# A minibinder against the chemotaxis protein CheW

The target was the purine-binding chemotaxis protein CheW from a Syntrophomonadaceae bacterium, and the binder was a 73-residue miniprotein.

Target sequence: MTLSDTFNKDTQIVAFNLGTNLFGVDILTVQEIIKVLSITRVPKVGRSIEGVINLRGNVIPIFNLHKRFGITPTEDNNDHRIIVFYFDDIRAGIIVDAVAEVLKIDQDQIEDAGNIYNGIESDFIKGVGKVDDRLMLLLDFRKLFGLT

Starting binder: MKKRVLLVAFQRPNGDRVRIYRSREDGDLYVAYYPAGQDEDSPKEYYRLDDLPDDEPYEGGEFRLVPPEDEEQ

Predicted starting complex, target first:
Amino acid sequence: MTLSDTFNKDTQIVAFNLGTNLFGVDILTVQEIIKVLSITRVPKVGRSIEGVINLRGNVIPIFNLHKRFGITPTEDNNDHRIIVFYFDDIRAGIIVDAVAEVLKIDQDQIEDAGNIYNGIESDFIKGVGKVDDRLMLLLDFRKLFGLT
Amino acid sequence: MKKRVLLVAFQRPNGDRVRIYRSREDGDLYVAYYPAGQDEDSPKEYYRLDDLPDDEPYEGGEFRLVPPEDEEQ
């Protein structure tokens, strides 16, 4: 008996920035958060795939969400990070401007995203969470990576 | 044992594919490009990753990640 599809009332979210936007993902999908490593370019794969990294022998594709969403990255004051996701035996990463915090959020704090949110396609946004006086776009990384 | 190990697979909606292999012969990474319908054994382009040229014009939509198939049967 597995609880894999159970949505907990106190879901933990890794909150991060792309430009001025606050995003979040379920911490259970995050393998680790690392400083930006040298990314090896992969020709032909398009503009939203930055390339691959070698992390302890694992070759991990890295997506550039700034290009995907048309967001200007912030200047790197040593705050840029790679978030490495692991799920269903797949590893993939994204470059973020900063990791803000890990926080708990209830389902009743999550609202539907609508069609378009700040120029970001709603297909990749699972919902919108309210964090203090800010809005957090809950990212559907599976759709973003093309896994669904 | 195959000569190479598939590590990463990308696919575009039009069926184009890009695959990254590790060669068992030299341990290096190689990129294989397959236009839609191209047989896996006959990539149109096959290069060492570090020797690849700059981007070509982008066509056919965004590439997406595809889980590597299980090759151990």

The site on CheW comprised a loop running from Thr40 to Ile49, a neighbouring strand surface bearing Val52, Val59 and Pro61, and a largely nonpolar patch formed by Ile90 and residues Phe145 to Leu147. The binder faced it with a β-sheet and the long loop that followed.

Every structure here, and every gain, loss or neutral effect, was estimated by computation rather than measured. Each round made substitutions in the best binder so far, called the parent sequence, and was judged against it.

## Round 1

V8D + E62L gave a predicted loss, and no reliable pose emerged. In the parent sequence, binder Val8 had rested on target Pro61, and binder Glu62 had hydrogen-bonded to target Ser48. Placing a charge against a nonpolar ring and removing a hydrogen-bond acceptor were both plausible costs.

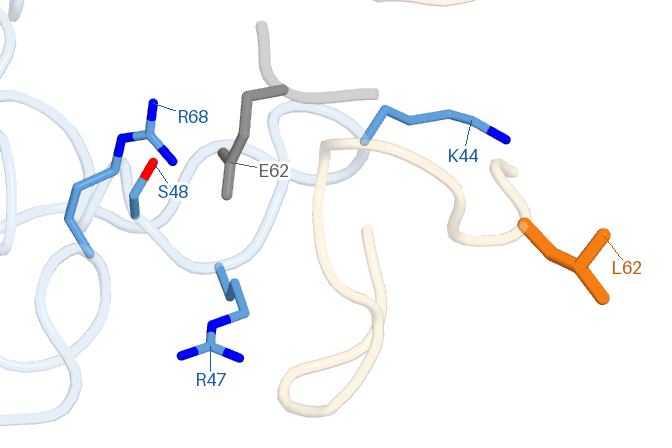
E62L laid onto the parent's pose near target Arg47, Ser48 and Arg68, with the old side chain gray, the new one orange and target residues blue. Here and below, any dashes link polar atoms that lie close in one sampled model; only those that persist from model to model count as bonds in the text.

## Round 2

F10K + E62R was predicted to be damaging, and its placement on CheW was uncertain. Binder Phe10 had lain against target Val45, Ile49 and Pro61, a greasy cluster offering little to a charged lysine. Arginine at binder position 62 may also have been repelled by target Arg47 and Arg68.

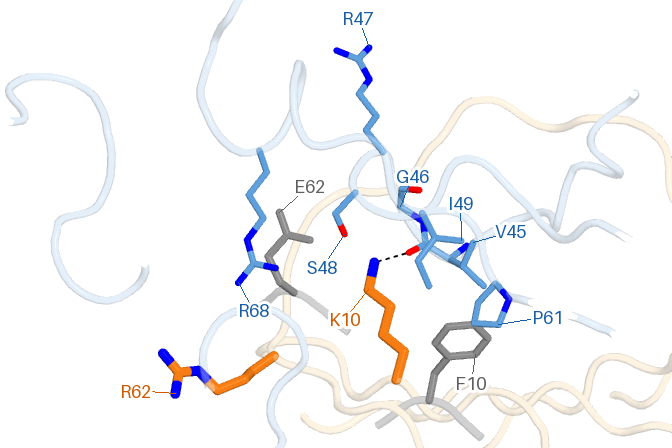
F10K and E62R with target Val45, Ile49, Pro61, Ser48 and Arg68.

## Round 3

E45K + E56M brought a predicted loss, with no dependable model of the complex. Both binder glutamates had formed salt bridges with target Lys44. Reversing one charge and neutralizing the other probably left that lysine in less favorable surroundings.

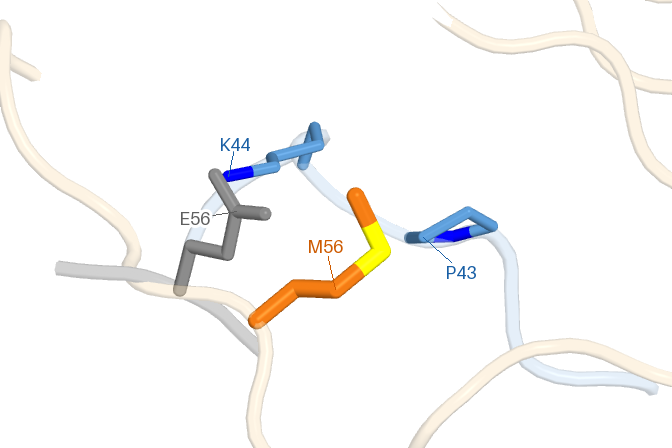
E56M beside target Pro43 and Lys44.

## Round 4

R12K + F63A was predicted to be advantageous and became the parent sequence. Binder Arg12 had only grazed target Lys44, whereas Lys12 packed against it and hydrogen-bonded to its backbone. Binder Phe63 had covered target Lys44 and Val45; Ala63 kept the Val45 contact and added a backbone-to-backbone hydrogen bond with it.

Binder Glu62 also reached target Gly46 and the Arg47 backbone, and the salt bridge to target Arg41 passed from binder Asp55 to Asp54. Removing the ring may have let the two loops draw closer, although neither substitution was tested alone.

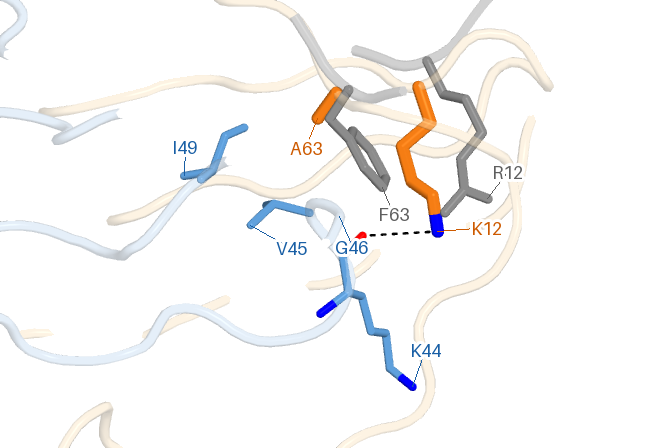
F63A and R12K against target Lys44, Val45, Gly46 and Ile49.

## Round 5

A large predicted loss followed F10L + L65N, for which no pose could be trusted. Binder Leu65 had packed against target Pro61, Phe63 and Phe145 while pairing its backbone with that of Phe145. Polar asparagine and the smaller leucine at position 10 probably weakened neighbouring parts of one hydrophobic contact.

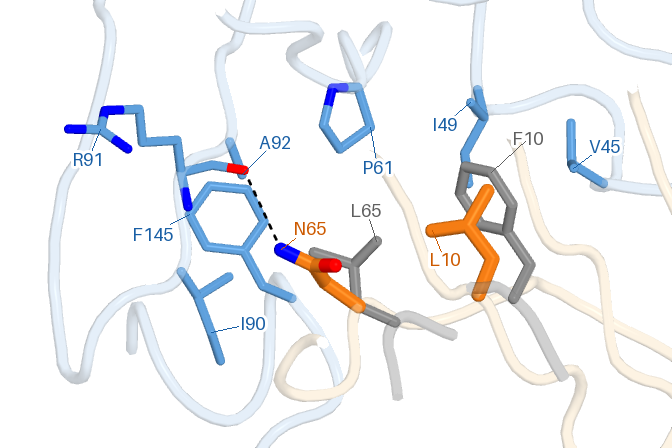
L65N and F10L with target Val45, Ile49, Pro61 and Phe145.

## Round 6

F10E + R64L + P67L was predicted to be severely damaging and yielded no convincing complex. Binder Arg64 had touched target Gly146, and binder Pro67 target Leu147. A carboxylate in the nonpolar seat of binder Phe10 was a likely penalty, but the loop substitutions could have contributed.

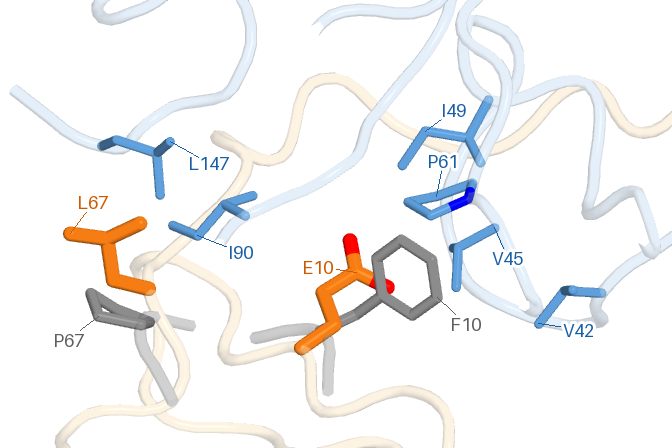
F10E and P67L laid onto the parent's pose, with target Val45, Ile49, Pro61, Ile90 and Leu147.

## Round 7

F10L + E62D produced a predicted loss. Binder Leu10 still met target Val45 and Ile49 but no longer reached Pro61. Binder Asp62 preserved the glutamate's hydrogen bonds to target Ser48 and the Arg47 and Ser48 backbone, while its packing moved from Gly46 to Ser48. The incomplete hydrophobic cover seemed the likelier cause.

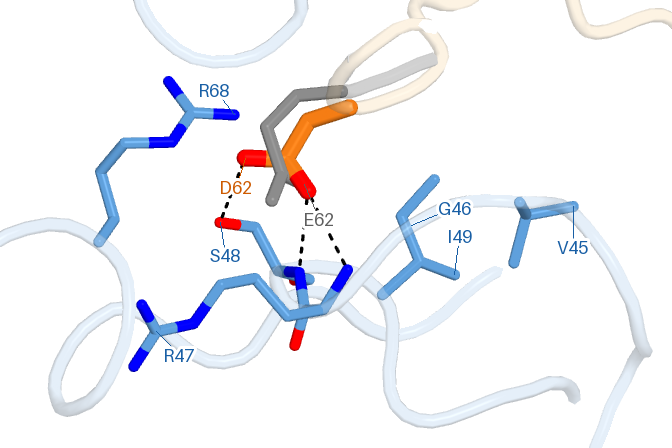
E62D beside target Gly46, Arg47, Ser48 and Arg68.

## Round 8

L52A + E62D gave a large predicted gain and was carried forward. Binder Ala52 touched target Pro43, as leucine had. Binder Asp62 kept the hydrogen bonds to target Arg47 and Ser48 and packed on both Gly46 and Ser48, although the bridge from binder Asp54 to target Arg41 disappeared.

A shorter acid may have held the loop's hydrogen-bond donors with less flexibility to give up. The contrast with round 7 pointed to F10L as the liability there, but did not show how the present gain was shared.

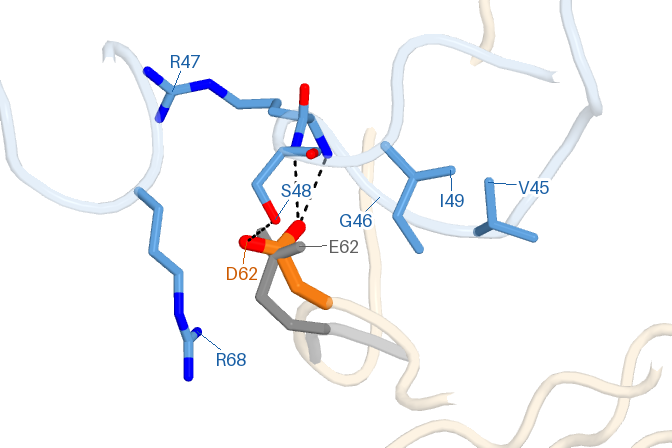
E62D with target Val45, Gly46, Arg47, Ser48 and Arg68.

## Round 9

L7K + K12R + Y33F was predicted to be advantageous, and replaced the parent sequence. Binder Lys7 kept leucine's contact with target Val59, presumably through its hydrocarbon stem. The restored binder Arg12 gave up the hydrogen bond to target Lys44, suggesting that this bond was dispensable. Binder Phe33 lay against both target Pro43 and Lys44, where tyrosine had met only Lys44.

Binder Asp54 also regained target Arg41 and touched Pro43. Better cover of the target loop was a possible explanation for the joint gain.

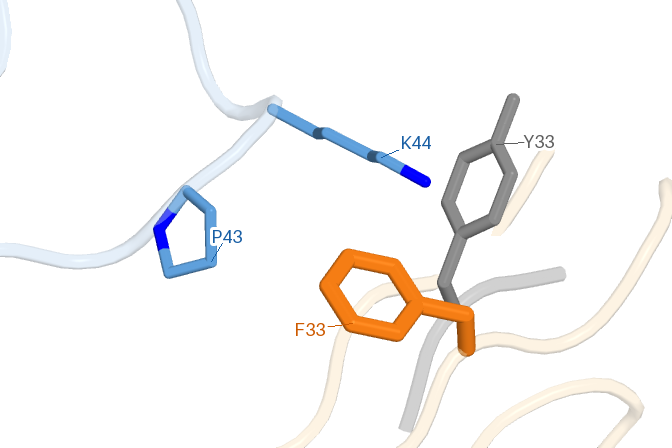
Y33F against target Pro43 and Lys44.

## Round 10

I20V + E72L was predicted to be tolerated, with no net change, so the parent sequence stayed. Binder Val20 reached target Val42 as isoleucine had, and binder position 72 made no lasting contact with either side chain.

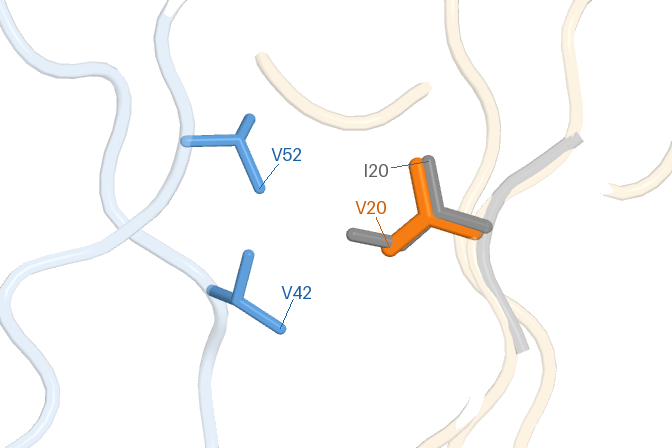
I20V near target Val42 and Val52.

## Round 11

The predicted effect of P53K + P67N was neutral. Binder Pro53 had merely brushed target Pro43, and lysine made no stable contact. Binder Asn67 leaned on target Ile90 instead of Leu147. The bridge from binder Asp54 to target Arg41 lapsed without evident cost.

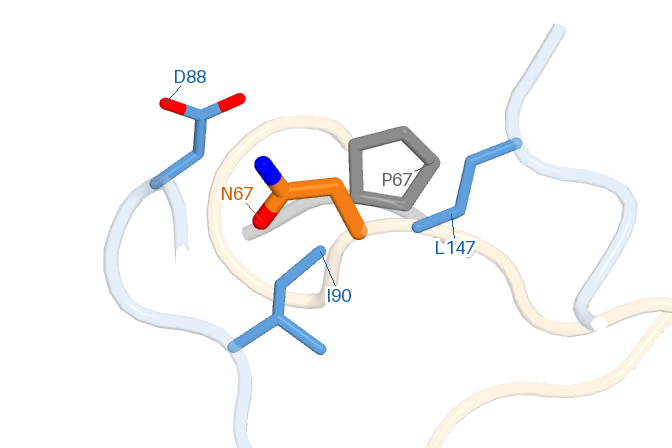
P67N among target Asp88, Ile90 and Leu147.

## Round 12

E56D + G61E + P67N was also predicted to be tolerated, without an advantage. Binder Glu56 had by now left the interface, and aspartate did not rejoin it. Binder Glu61 lost glycine's faint contact with target Val45 and Gly46. Binder Asn67 again met target Ile90 and this time hydrogen-bonded to the Asp88 backbone, yet the extra bond brought no net gain.

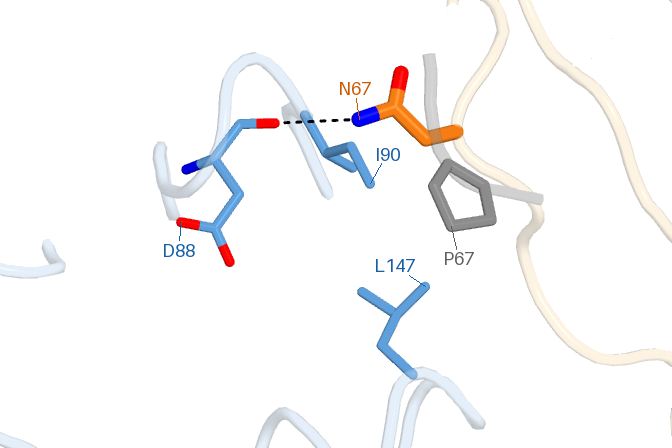
P67N beside target Asp88, Ile90 and Leu147.

## Round 13

K7F + D54G led to a predicted loss. Binder Phe7 added target Asn58 to the existing Val59 contact, but binder Gly54 gave up both the Arg41 salt bridge and the Pro43 packing on the target. Since that bridge had lapsed harmlessly before, a looser binder loop or a poorly suited Phe7 may have mattered too.

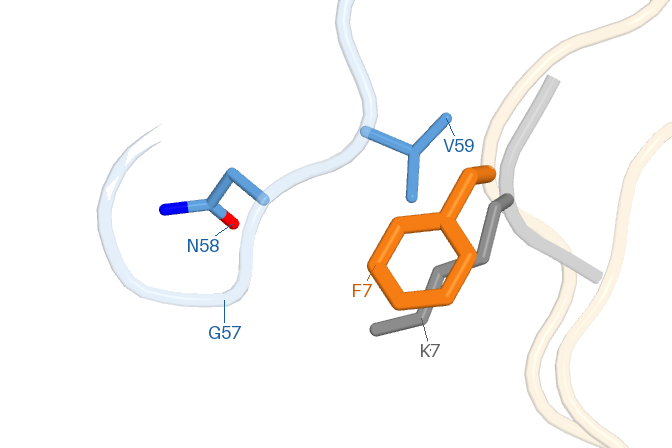
K7F near target Gly57, Asn58 and Val59.

## Round 14

I20V + Q38E left predicted binding essentially unchanged. Binder Val20 again packed on target Val42, and binder position 38 stayed clear of CheW. Together with round 10, this suggested that either branched side chain sufficed at position 20.

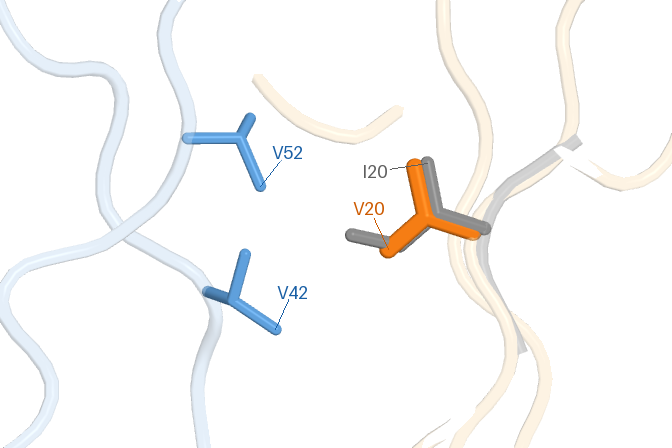
I20V with target Val42 and Val52.

## Round 15

F33A + L49Y caused a large predicted loss. Binder Ala33 lost the ring's contacts with target Pro43 and Lys44. Binder Tyr49 hydrogen-bonded to target Thr40 and reached Val52, but left Val42, which leucine had covered. The salt bridges from binder Glu45 and Asp54 to target Lys44 and Arg41 also vanished, suggesting a broadly weakened hold on this loop.

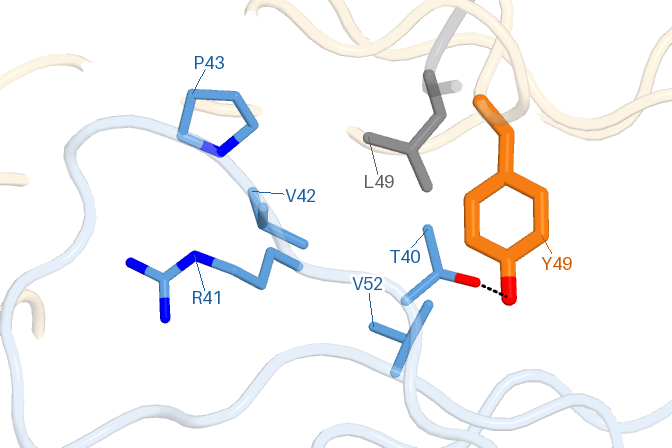
L49Y among target Thr40, Arg41, Val42 and Val52.

## Round 16

L29Y + E45Y was predicted to be damaging. Binder Tyr29 retained leucine's contact with target Val59 and added a hydrogen bond to Asn54. Binder Tyr45 packed on target Lys44 in place of the salt bridge. As in round 3, losing this acid accompanied a loss, although crowding by Tyr29 could not be excluded.

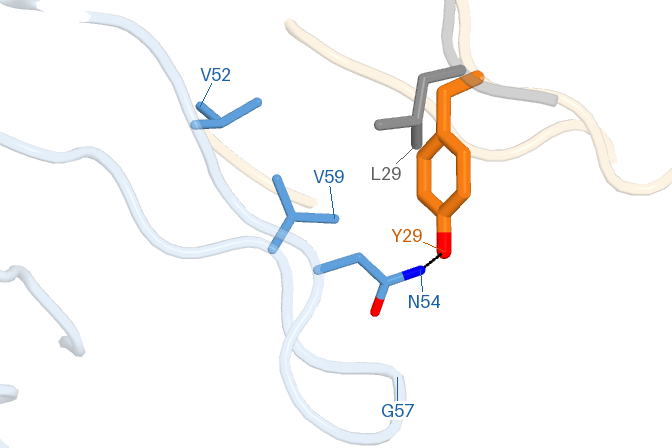
L29Y with target Val52, Asn54 and Val59.

## Round 17

For L49M + A52E, the result was a predicted loss. Binder Met49 maintained leucine's contacts with target Thr40 and Val42, whereas binder Glu52 lost alanine's contact with target Pro43. A charged side chain probably suited the proline ring poorly, and methionine's flexibility may have added a cost.

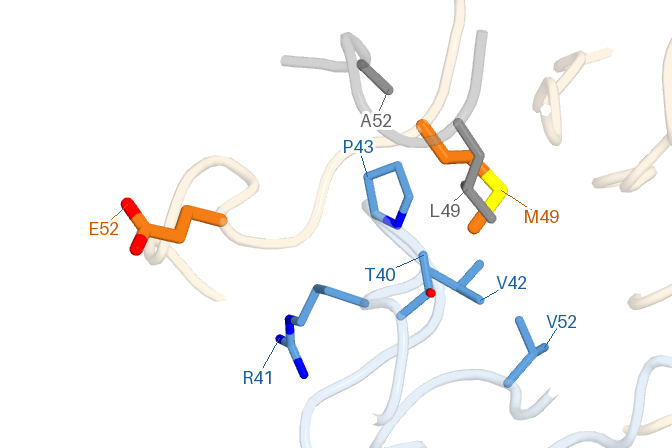
L49M and A52E beside target Thr40, Val42 and Pro43.

## Round 18

V8I + L29Q was predicted to be strongly damaging. Binder Ile8 touched target Val59 and Pro61, just as valine had. Binder Gln29 only skimmed target Asn54 and Val59, losing leucine's firm packing on the latter. That nonpolar-to-polar exchange was the more visible defect, though the larger isoleucine might also have disturbed the fit.

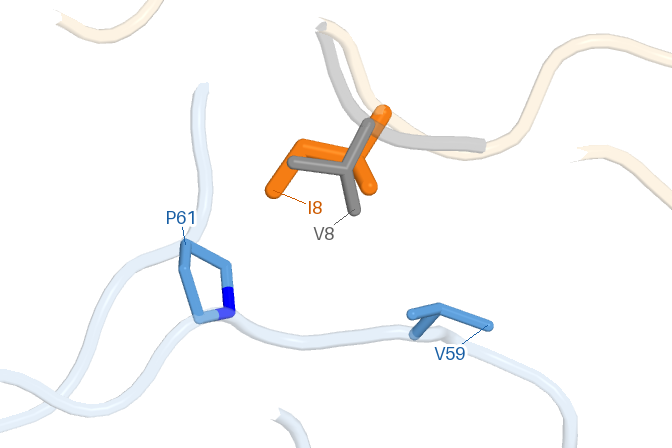
V8I against target Val59 and Pro61.

## Round 19

L49A + A63P resulted in a predicted loss. Binder Ala49 scarcely reached target Thr40 and Val42. Binder Pro63 extended its packing from target Val45 to Gly46 and Ile49 but, lacking an amide hydrogen, lost the backbone bond to Val45. The added packing apparently did not repay these deficits.

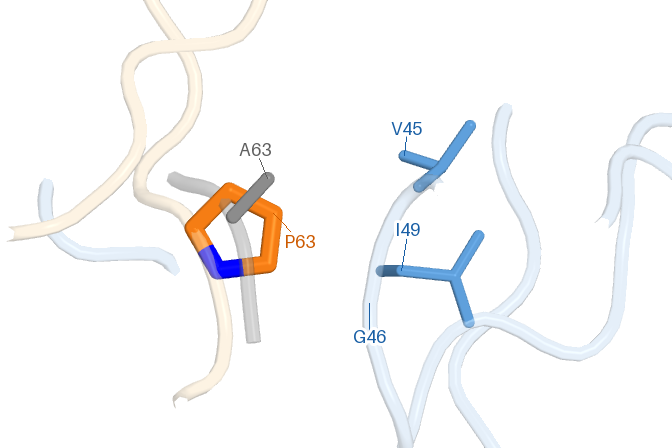
A63P beside target Val45, Gly46 and Ile49.

## The resulting design

The best design was the parent sequence established in round 9. It differed from the start by L7K + Y33F + L52A + E62D + F63A, which together gave a large predicted gain and a confidently modelled interface.

Final binder: MKKRVLKVAFQRPNGDRVRIYRSREDGDLYVAFYPAGQDEDSPKEYYRLDDAPDDEPYEGGDARLVPPEDEEQ

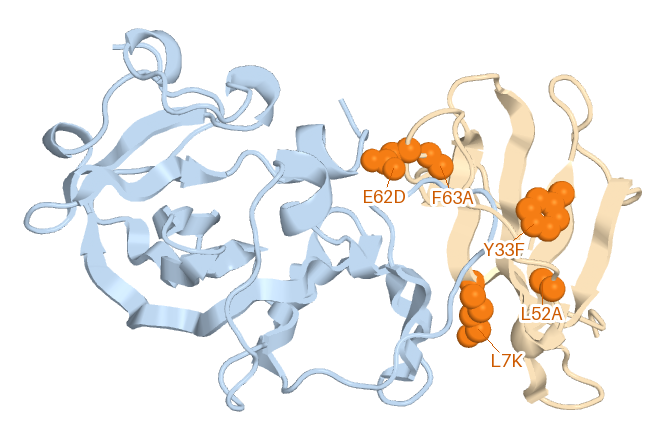
The whole final complex, with the target pale blue, the binder pale orange and side chains that differ from the start as orange spheres.

## What CheW asked of a binder

The predictions favored a nonpolar centre, although substitutions were always combined and individual roles remained inferences. Binder Phe10 spanned target Val45, Ile49 and Pro61, and every variant with a smaller or charged residue there fared worse. Around it, binder Val8 and Leu29 covered target Val59, and binder Leu65 met target Pro61, Phe63 and Phe145.

Along the target loop, the predictions favored binder Leu49 against Thr40 and Val42, a small Ala52 against Pro43, and an aromatic Phe33 over Pro43 and Lys44. Binder Ala63 offered little bulk and a free backbone amide for target Val45. Acids suited the basic and polar edges: binder Glu45 paired with target Lys44, binder Asp54 less consistently with Arg41, and binder Asp62 with the Arg47 backbone, Ser48 and Arg68. Binder positions 20 and 67 allowed some variation.

The changes to avoid, on these predictions, were polar or charged groups in the hydrophobic centre, removal of the acid at binder position 45 or 62, and proline at position 63. An added hydrogen bond or wider packing did not by itself signal an improvement, particularly when existing nonpolar contacts were given up.